Student: The target is bacterial large ribosomal subunit protein uL23: MSTIYDVLRRPLITEKTNYQAGKLHQYVFEVADDATRTLVKDAVEKIFNVTVLRVNLINVPAKQSRRGRSRRVVVTREGYKKAIVTLAPEDSIPLFEGV

The starting binder is a nanobody, numbered sequentially along its chain: QVQLVESGGGLVQAGGSLRLSCAASGLTDSLRIMAWFRRAPGKEREFVAAINLIFGTPYYADSVKGRFTISRDHAKNTVSLQMNSLRPEDTAVYYCAALTRMIDLDSVRPETMDYWGQGTRVTVSA

Folding the sequences together gives this model.
């Protein structure tokens, strides 16, 4: 069972998520499988001292490969849950992402 | 209130290794960043390494990259600095410091830190 201290697993840093942070005040995290919108909101507000307006949760399905030497289905990336967190306009989250 | 206690300092020959530890106690749930600084005789404190306590991301001063590794324990209350390939110029008092705000690690400065340890001396002989 996740708490506010371990529900956020890592920030997801991509070209798309950098745009979301810079232009839309949206920050994307991988979160625990049992995460709820309320738990993520509380965690982000407490950890980063910000105000969260909205949390969207997305279950990203596992990736599979069907063609190996044995022709068995192999999971190449486990599924995960991600959260898109929208902050108040005056708030930001400083993620370690060097220039 | 947070208290920081460093350990692991000592005398070592050049090329040797030491592991420093910093244990945090008290109201540690508020901590976000822990860092190591050092002060050589006659010099100001300089940044050595920092770690994000939420995600475990490290950041290093250029002078120690590839030689020093900062890490945290699973309990997140203890941070270690593994110092390899030590040089005489690494001789200094090493201080553990902690910060209750999340900032970019490249912005960590002595004046940004909320709590300081008492320091542990590292001497590297030629």

Tutor: All the structures and binding effects here come from computation, not measurement.

Student: Can you tell me whether Phe55Met in the binder damages the interface?

Tutor: Yes, predicted binding suffers. Phe55, in CDR2, rests against target Leu8, Arg9, Arg10, Pro11, Phe29 and Phe48. With methionine, the binder has no reliable modelled position. A flexible chain probably fills this site less well than a broad, rigid ring.

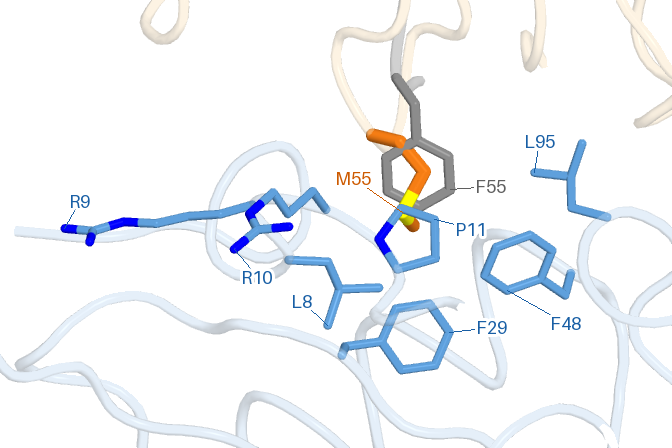
Phe55Met, with the old side chain in gray, the new in orange, and target residues including Pro11, Phe29 and Phe48 in blue. Dashes in these pictures mark polar contacts in a single prediction; the discussion ignores those that don't recur across predictions.

Student: If a variant with Asp29Leu, Phe55Tyr and Asp104Ser were built, would it beat the starting design?

Tutor: Probably not; it is predicted to fall short. Originally, Asp29 in CDR1 grazes target Tyr5, and Asp104 in CDR3 lies against target Pro94. The variant cannot be placed with confidence. The added hydroxyl at binder position 55 may suit its largely nonpolar surroundings poorly, but any of the three substitutions could be responsible.

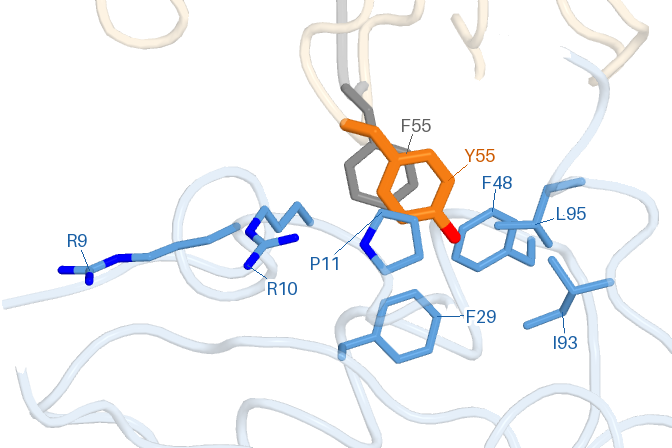
Phe55Tyr among target residues including Arg10, Pro11, Phe29 and Phe48.

Student: Tell me what Pro58Thr does to affinity for the target.

Tutor: It leaves predicted affinity about the same. This CDR2 proline makes no consistent contact, and threonine only brushes target Phe96, so the position seems peripheral. The starting design stays.

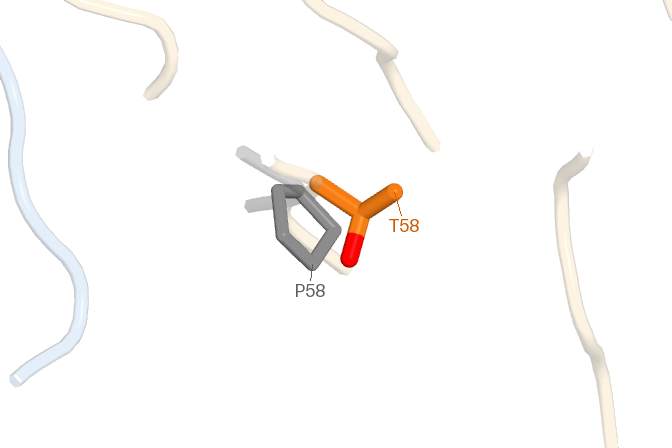
Pro58Thr, with no target residue near enough to be drawn.

Student: Do Asp29Gly, Phe55Lys and Leu105Ile together damage the interface?

Tutor: Yes, binding is expected to suffer, and no dependable bound arrangement emerges. Beforehand, binder Asp29 hardly reaches the target and Leu105 in CDR3 has no steady partner. That makes Phe55Lys the natural suspect, since it brings a charge to the site around target Phe29 and Phe48, though this variant doesn't isolate it.

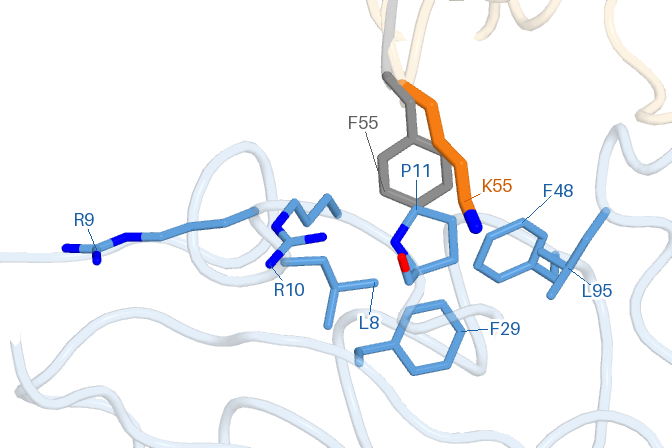
Phe55Lys laid onto the earlier design's pose, near target Leu8, Arg9, Phe29 and Phe48.

Student: Would a variant with Ile54Leu, Thr57Val and Ile103Leu beat the best design so far?

Tutor: Probably not; its computed binding is weaker. In the starting CDR2, Ile54 leans on target Ile47 and Thr57 has no stable contact, while Ile103 in CDR3 skims target Pro94. The substitutions roughly preserve size, but the variant's placement is too uncertain for contacts to explain the loss.

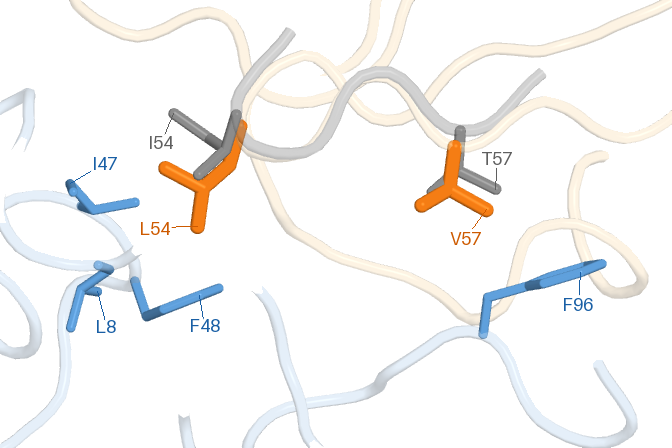
Ile54Leu and Thr57Val with target Leu8, Ile47, Phe48 and Phe96.

Student: What does Ile54Tyr do to affinity?

Tutor: It raises predicted affinity. Tyrosine keeps isoleucine's contact with target Ile47, adds packing against Tyr5 and Leu8, and hydrogen-bonds to the target backbone at Ile4 and Leu8. The ring apparently covers nonpolar surface while carrying its hydroxyl to backbone groups that need a partner. This variant becomes the best design so far.

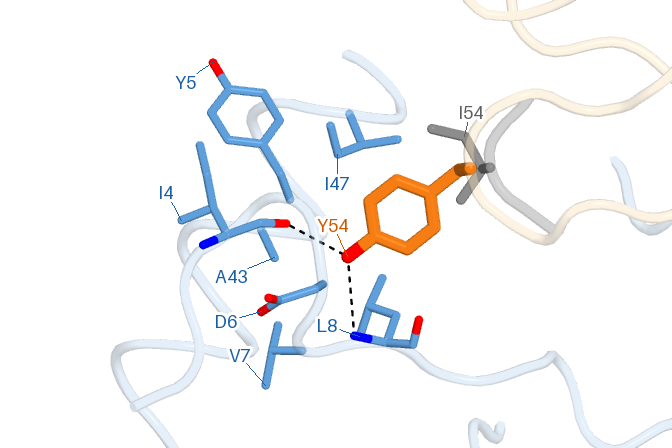
Ile54Tyr beside target Ile4 through Leu8, Ala43 and Ile47.

Student: Can you tell me whether adding Tyr59Trp harms the interface?

Tutor: No, predicted binding holds about level. Neither ring at this CDR2 position engages the target steadily. Binder Asp104 gains packing against target Pro94, but with no clear benefit, and the substitution isn't kept.

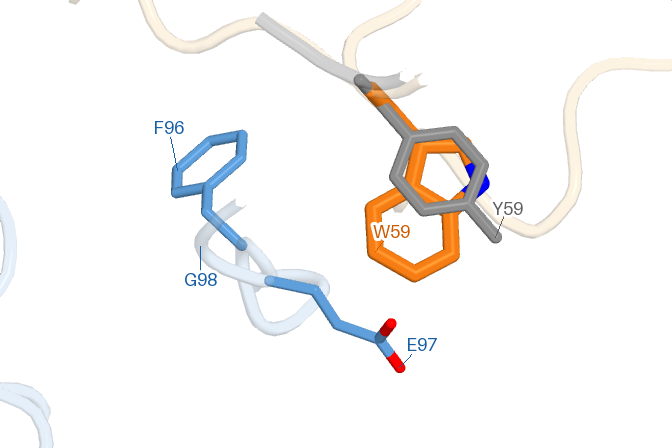
Tyr59Trp with target Phe96, Glu97 and Gly98.

Student: Assuming the Met102Val variant were built, would it beat the best design so far?

Tutor: Probably not; it is expected to bind less well. Met102, in CDR3, presses against target Phe48, and with valine the model finds no convincing complex. A short, branched side chain may lack the reach and flexibility to fit there as methionine does.

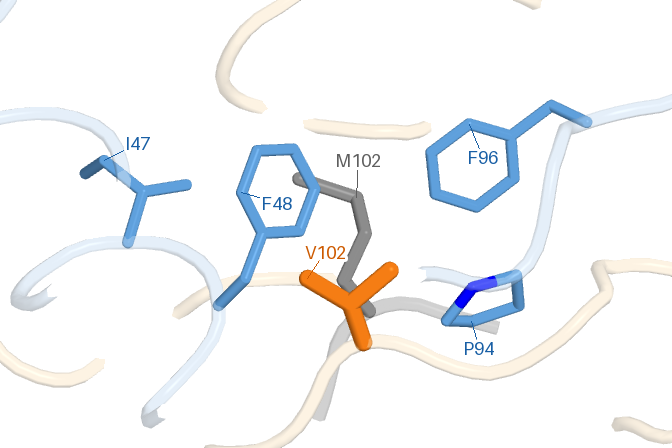
Met102Val near target Ile47, Phe48, Pro94 and Phe96.

Student: Tell me what Tyr54Phe does to affinity.

Tutor: It lowers predicted affinity sharply, leaving the binder's placement uncertain. Phenylalanine retains the ring that lies against target Tyr5, Leu8 and Ile47, but lacks the hydroxyl. Since that is the only difference, the hydrogen bonds to the target backbone at Ile4 and Leu8 probably account for much of tyrosine's advantage.

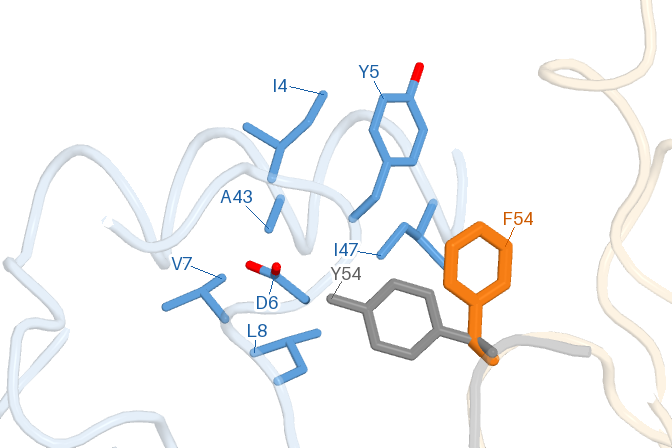
Tyr54Phe alongside target Ile4 through Leu8, Ala43 and Ile47.

Student: Does combining Thr57Ile, Asp104Tyr and Asp106Tyr damage the interface?

Tutor: No, it is predicted to benefit binding, and all three are carried forward. Binder position 57 trades packing against target Phe96 for Pro11. In CDR3, Asp104 only grazes target Pro94, Leu95 and Phe96 in the Tyr54 design, whereas Tyr104 settles against Pro94 and Glu97. Position 106 goes from no steady contact to brushing target Glu97.

Elsewhere, binder Tyr54 gains a hydrogen bond to the backbone of target Asp6, and binder Met102 reaches target Pro94. Larger, less polar side chains plausibly suit the two prolines, but no single substitution can take the credit.

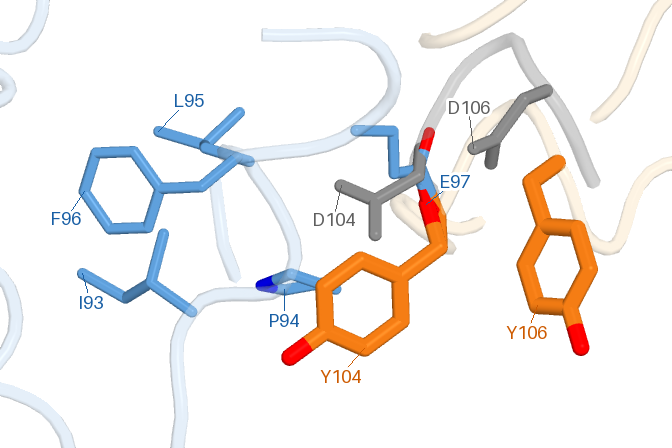
Asp104Tyr and Asp106Tyr beside target Ile93 through Glu97.

Student: Would an Asn52Ile variant outdo that design?

Tutor: Most likely, yes; modelled binding improves, making it the best design so far. The contacts don't explain why. Both residues at this CDR2 position only just reach target Leu95, and binder Tyr104 even loses its packing against target Glu97. Perhaps a nonpolar side chain is easier to shield from water there than an amide.

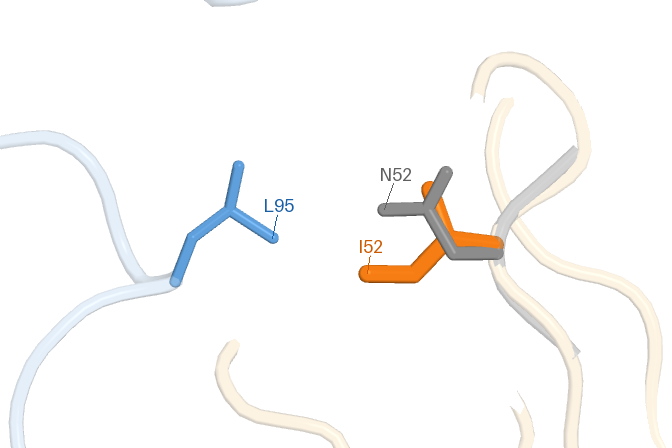
Asn52Ile next to target Leu95.

Student: What does Tyr54Thr do to affinity?

Tutor: It lowers computed affinity greatly. By now, Tyr54 hydrogen-bonds to the target backbone at Ile4, Asp6, Val7 and Leu8 and nestles against Tyr5, Leu8 and Ile47. Threonine keeps only a faint touch on Ile47. It has a hydroxyl too, but seems much too short to deliver it to the same place.

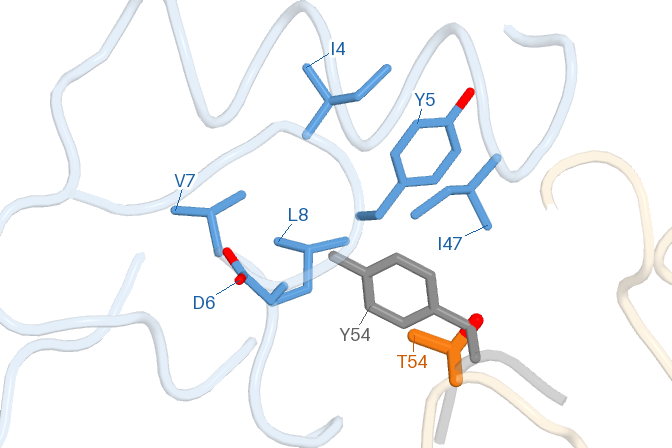
Tyr54Thr with target Ile4 through Leu8 and Ile47.

Student: Would Tyr54Arg damage the interface?

Tutor: Yes, predicted binding suffers badly, and no trustworthy bound position remains. Arginine has length and can donate hydrogen bonds, but it is charged and flexible. It probably cannot reproduce tyrosine's combination of backbone bonding and snug packing on target Leu8 and Ile47.

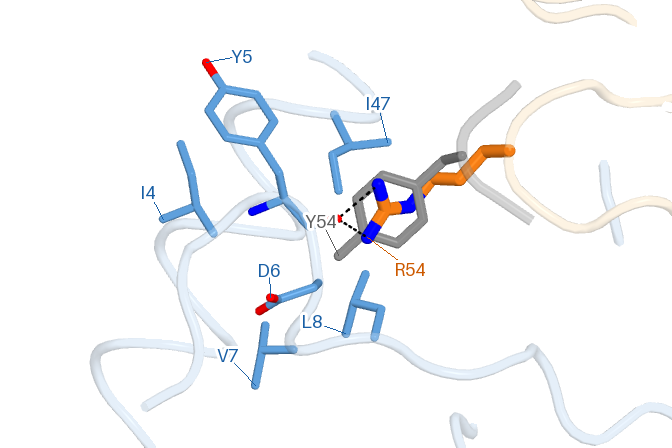
Tyr54Arg near target Ile4 through Leu8 and Ile47.

Student: If Met102Val were built into the best design so far, with its newer substitutions, would it come out ahead?

Tutor: Probably not; it is predicted to fall far short. Methionine now spans target Phe48 and Pro94. Valine still meets Phe48 but exchanges Pro94 for Leu95. Its loss in both backgrounds suggests that methionine's particular fit matters, beyond simply being hydrophobic.

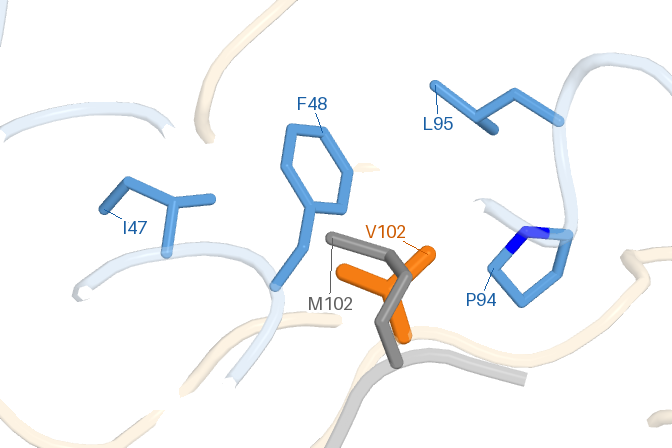
Met102Val among target Ile47, Phe48, Pro94 and Leu95.

Student: Tell me what Tyr104His does to affinity.

Tutor: It lowers the expected affinity. Tyrosine rests on target Pro94, while histidine lies against Pro94, Leu95 and Glu97 and hydrogen-bonds to the Pro94 backbone. Those extra contacts don't account for a loss. One possibility is that the more polar ring pays more to shed its water than it recovers.

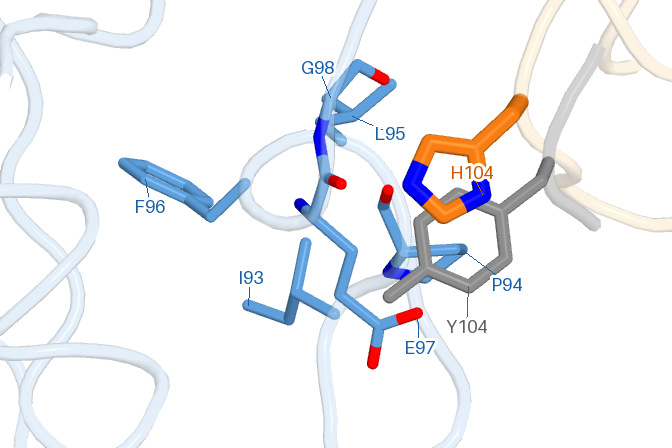
Tyr104His beside target Ile93 through Gly98.

Student: Do Ile52Leu, Tyr54Phe and Tyr104Arg together harm the interface?

Tutor: Yes, modelled binding suffers severely, and the binder shifts on the target. Phe54 sits against target Ile47 and Phe48 without tyrosine's hydrogen bonds, Leu52 meets target Phe48 and Pro94, and Arg104 merely skims target Ser92, Pro94 and Glu97.

Binder Phe55 loses target Leu8 and Arg9, and binder Ile57 moves from target Pro11 to Leu95. Binder Tyr59 and Leu105 pick up target Glu97 and Pro94, respectively, without compensating. Tyr54Phe likely contributes, given its earlier effect alone, but the other two may as well.

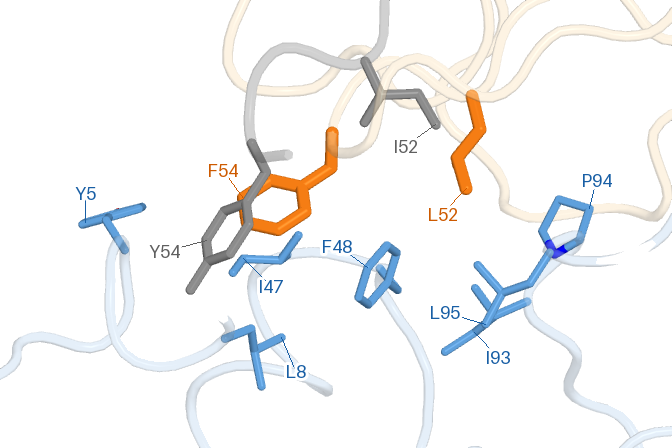
Tyr54Phe and Ile52Leu with target residues including Leu8, Ile47, Phe48 and Pro94.

Student: Which design is best overall?

Tutor: The one carrying Asn52Ile, Ile54Tyr, Thr57Ile, Asp104Tyr and Asp106Tyr. It is predicted to bind far better than the starting design, with a confidently modelled interface.

Its sequence is: QVQLVESGGGLVQAGGSLRLSCAASGLTDSLRIMAWFRRAPGKEREFVAAIILYFGIPYYADSVKGRFTISRDHAKNTVSLQMNSLRPEDTAVYYCAALTRMIYLYSVRPETMDYWGQGTRVTVSA

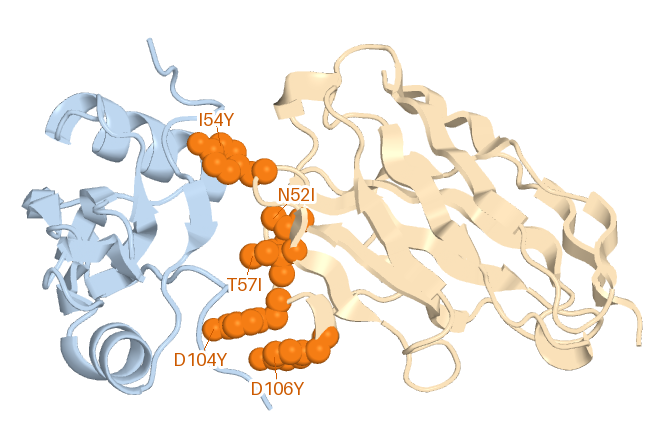
The whole final complex, with the target pale blue, the binder pale orange and the substituted side chains as orange spheres.

Student: So what does this target want from a binder?

Tutor: The predictions favor a largely hydrophobic surface with well-placed hydrogen bonds to the target backbone. The clearest preference is tyrosine at binder position 54, with its ring against target Tyr5, Leu8 and Ile47 and its hydroxyl at the backbone from Ile4 to Leu8. They also favor phenylalanine at 55, in the site around target Pro11, Phe29 and Phe48, and a long, flexible methionine at 102, across target Phe48 and Pro94.

Around that core, isoleucine is preferred to asparagine at binder position 52, and tyrosine to histidine at 104. Ile57 and Tyr106 are supported only as part of a group. Binder Arg32, in CDR1, hydrogen-bonds to the backbone of target Lys46 and Ile47, though no variant tests its importance.

The predictions argue against removing the hydroxyl or the ring at binder position 54, replacing Phe55, or shortening Met102 to valine. The substitutions at 58 and 59 make little difference, and extra contacts alone are no assurance of stronger predicted binding.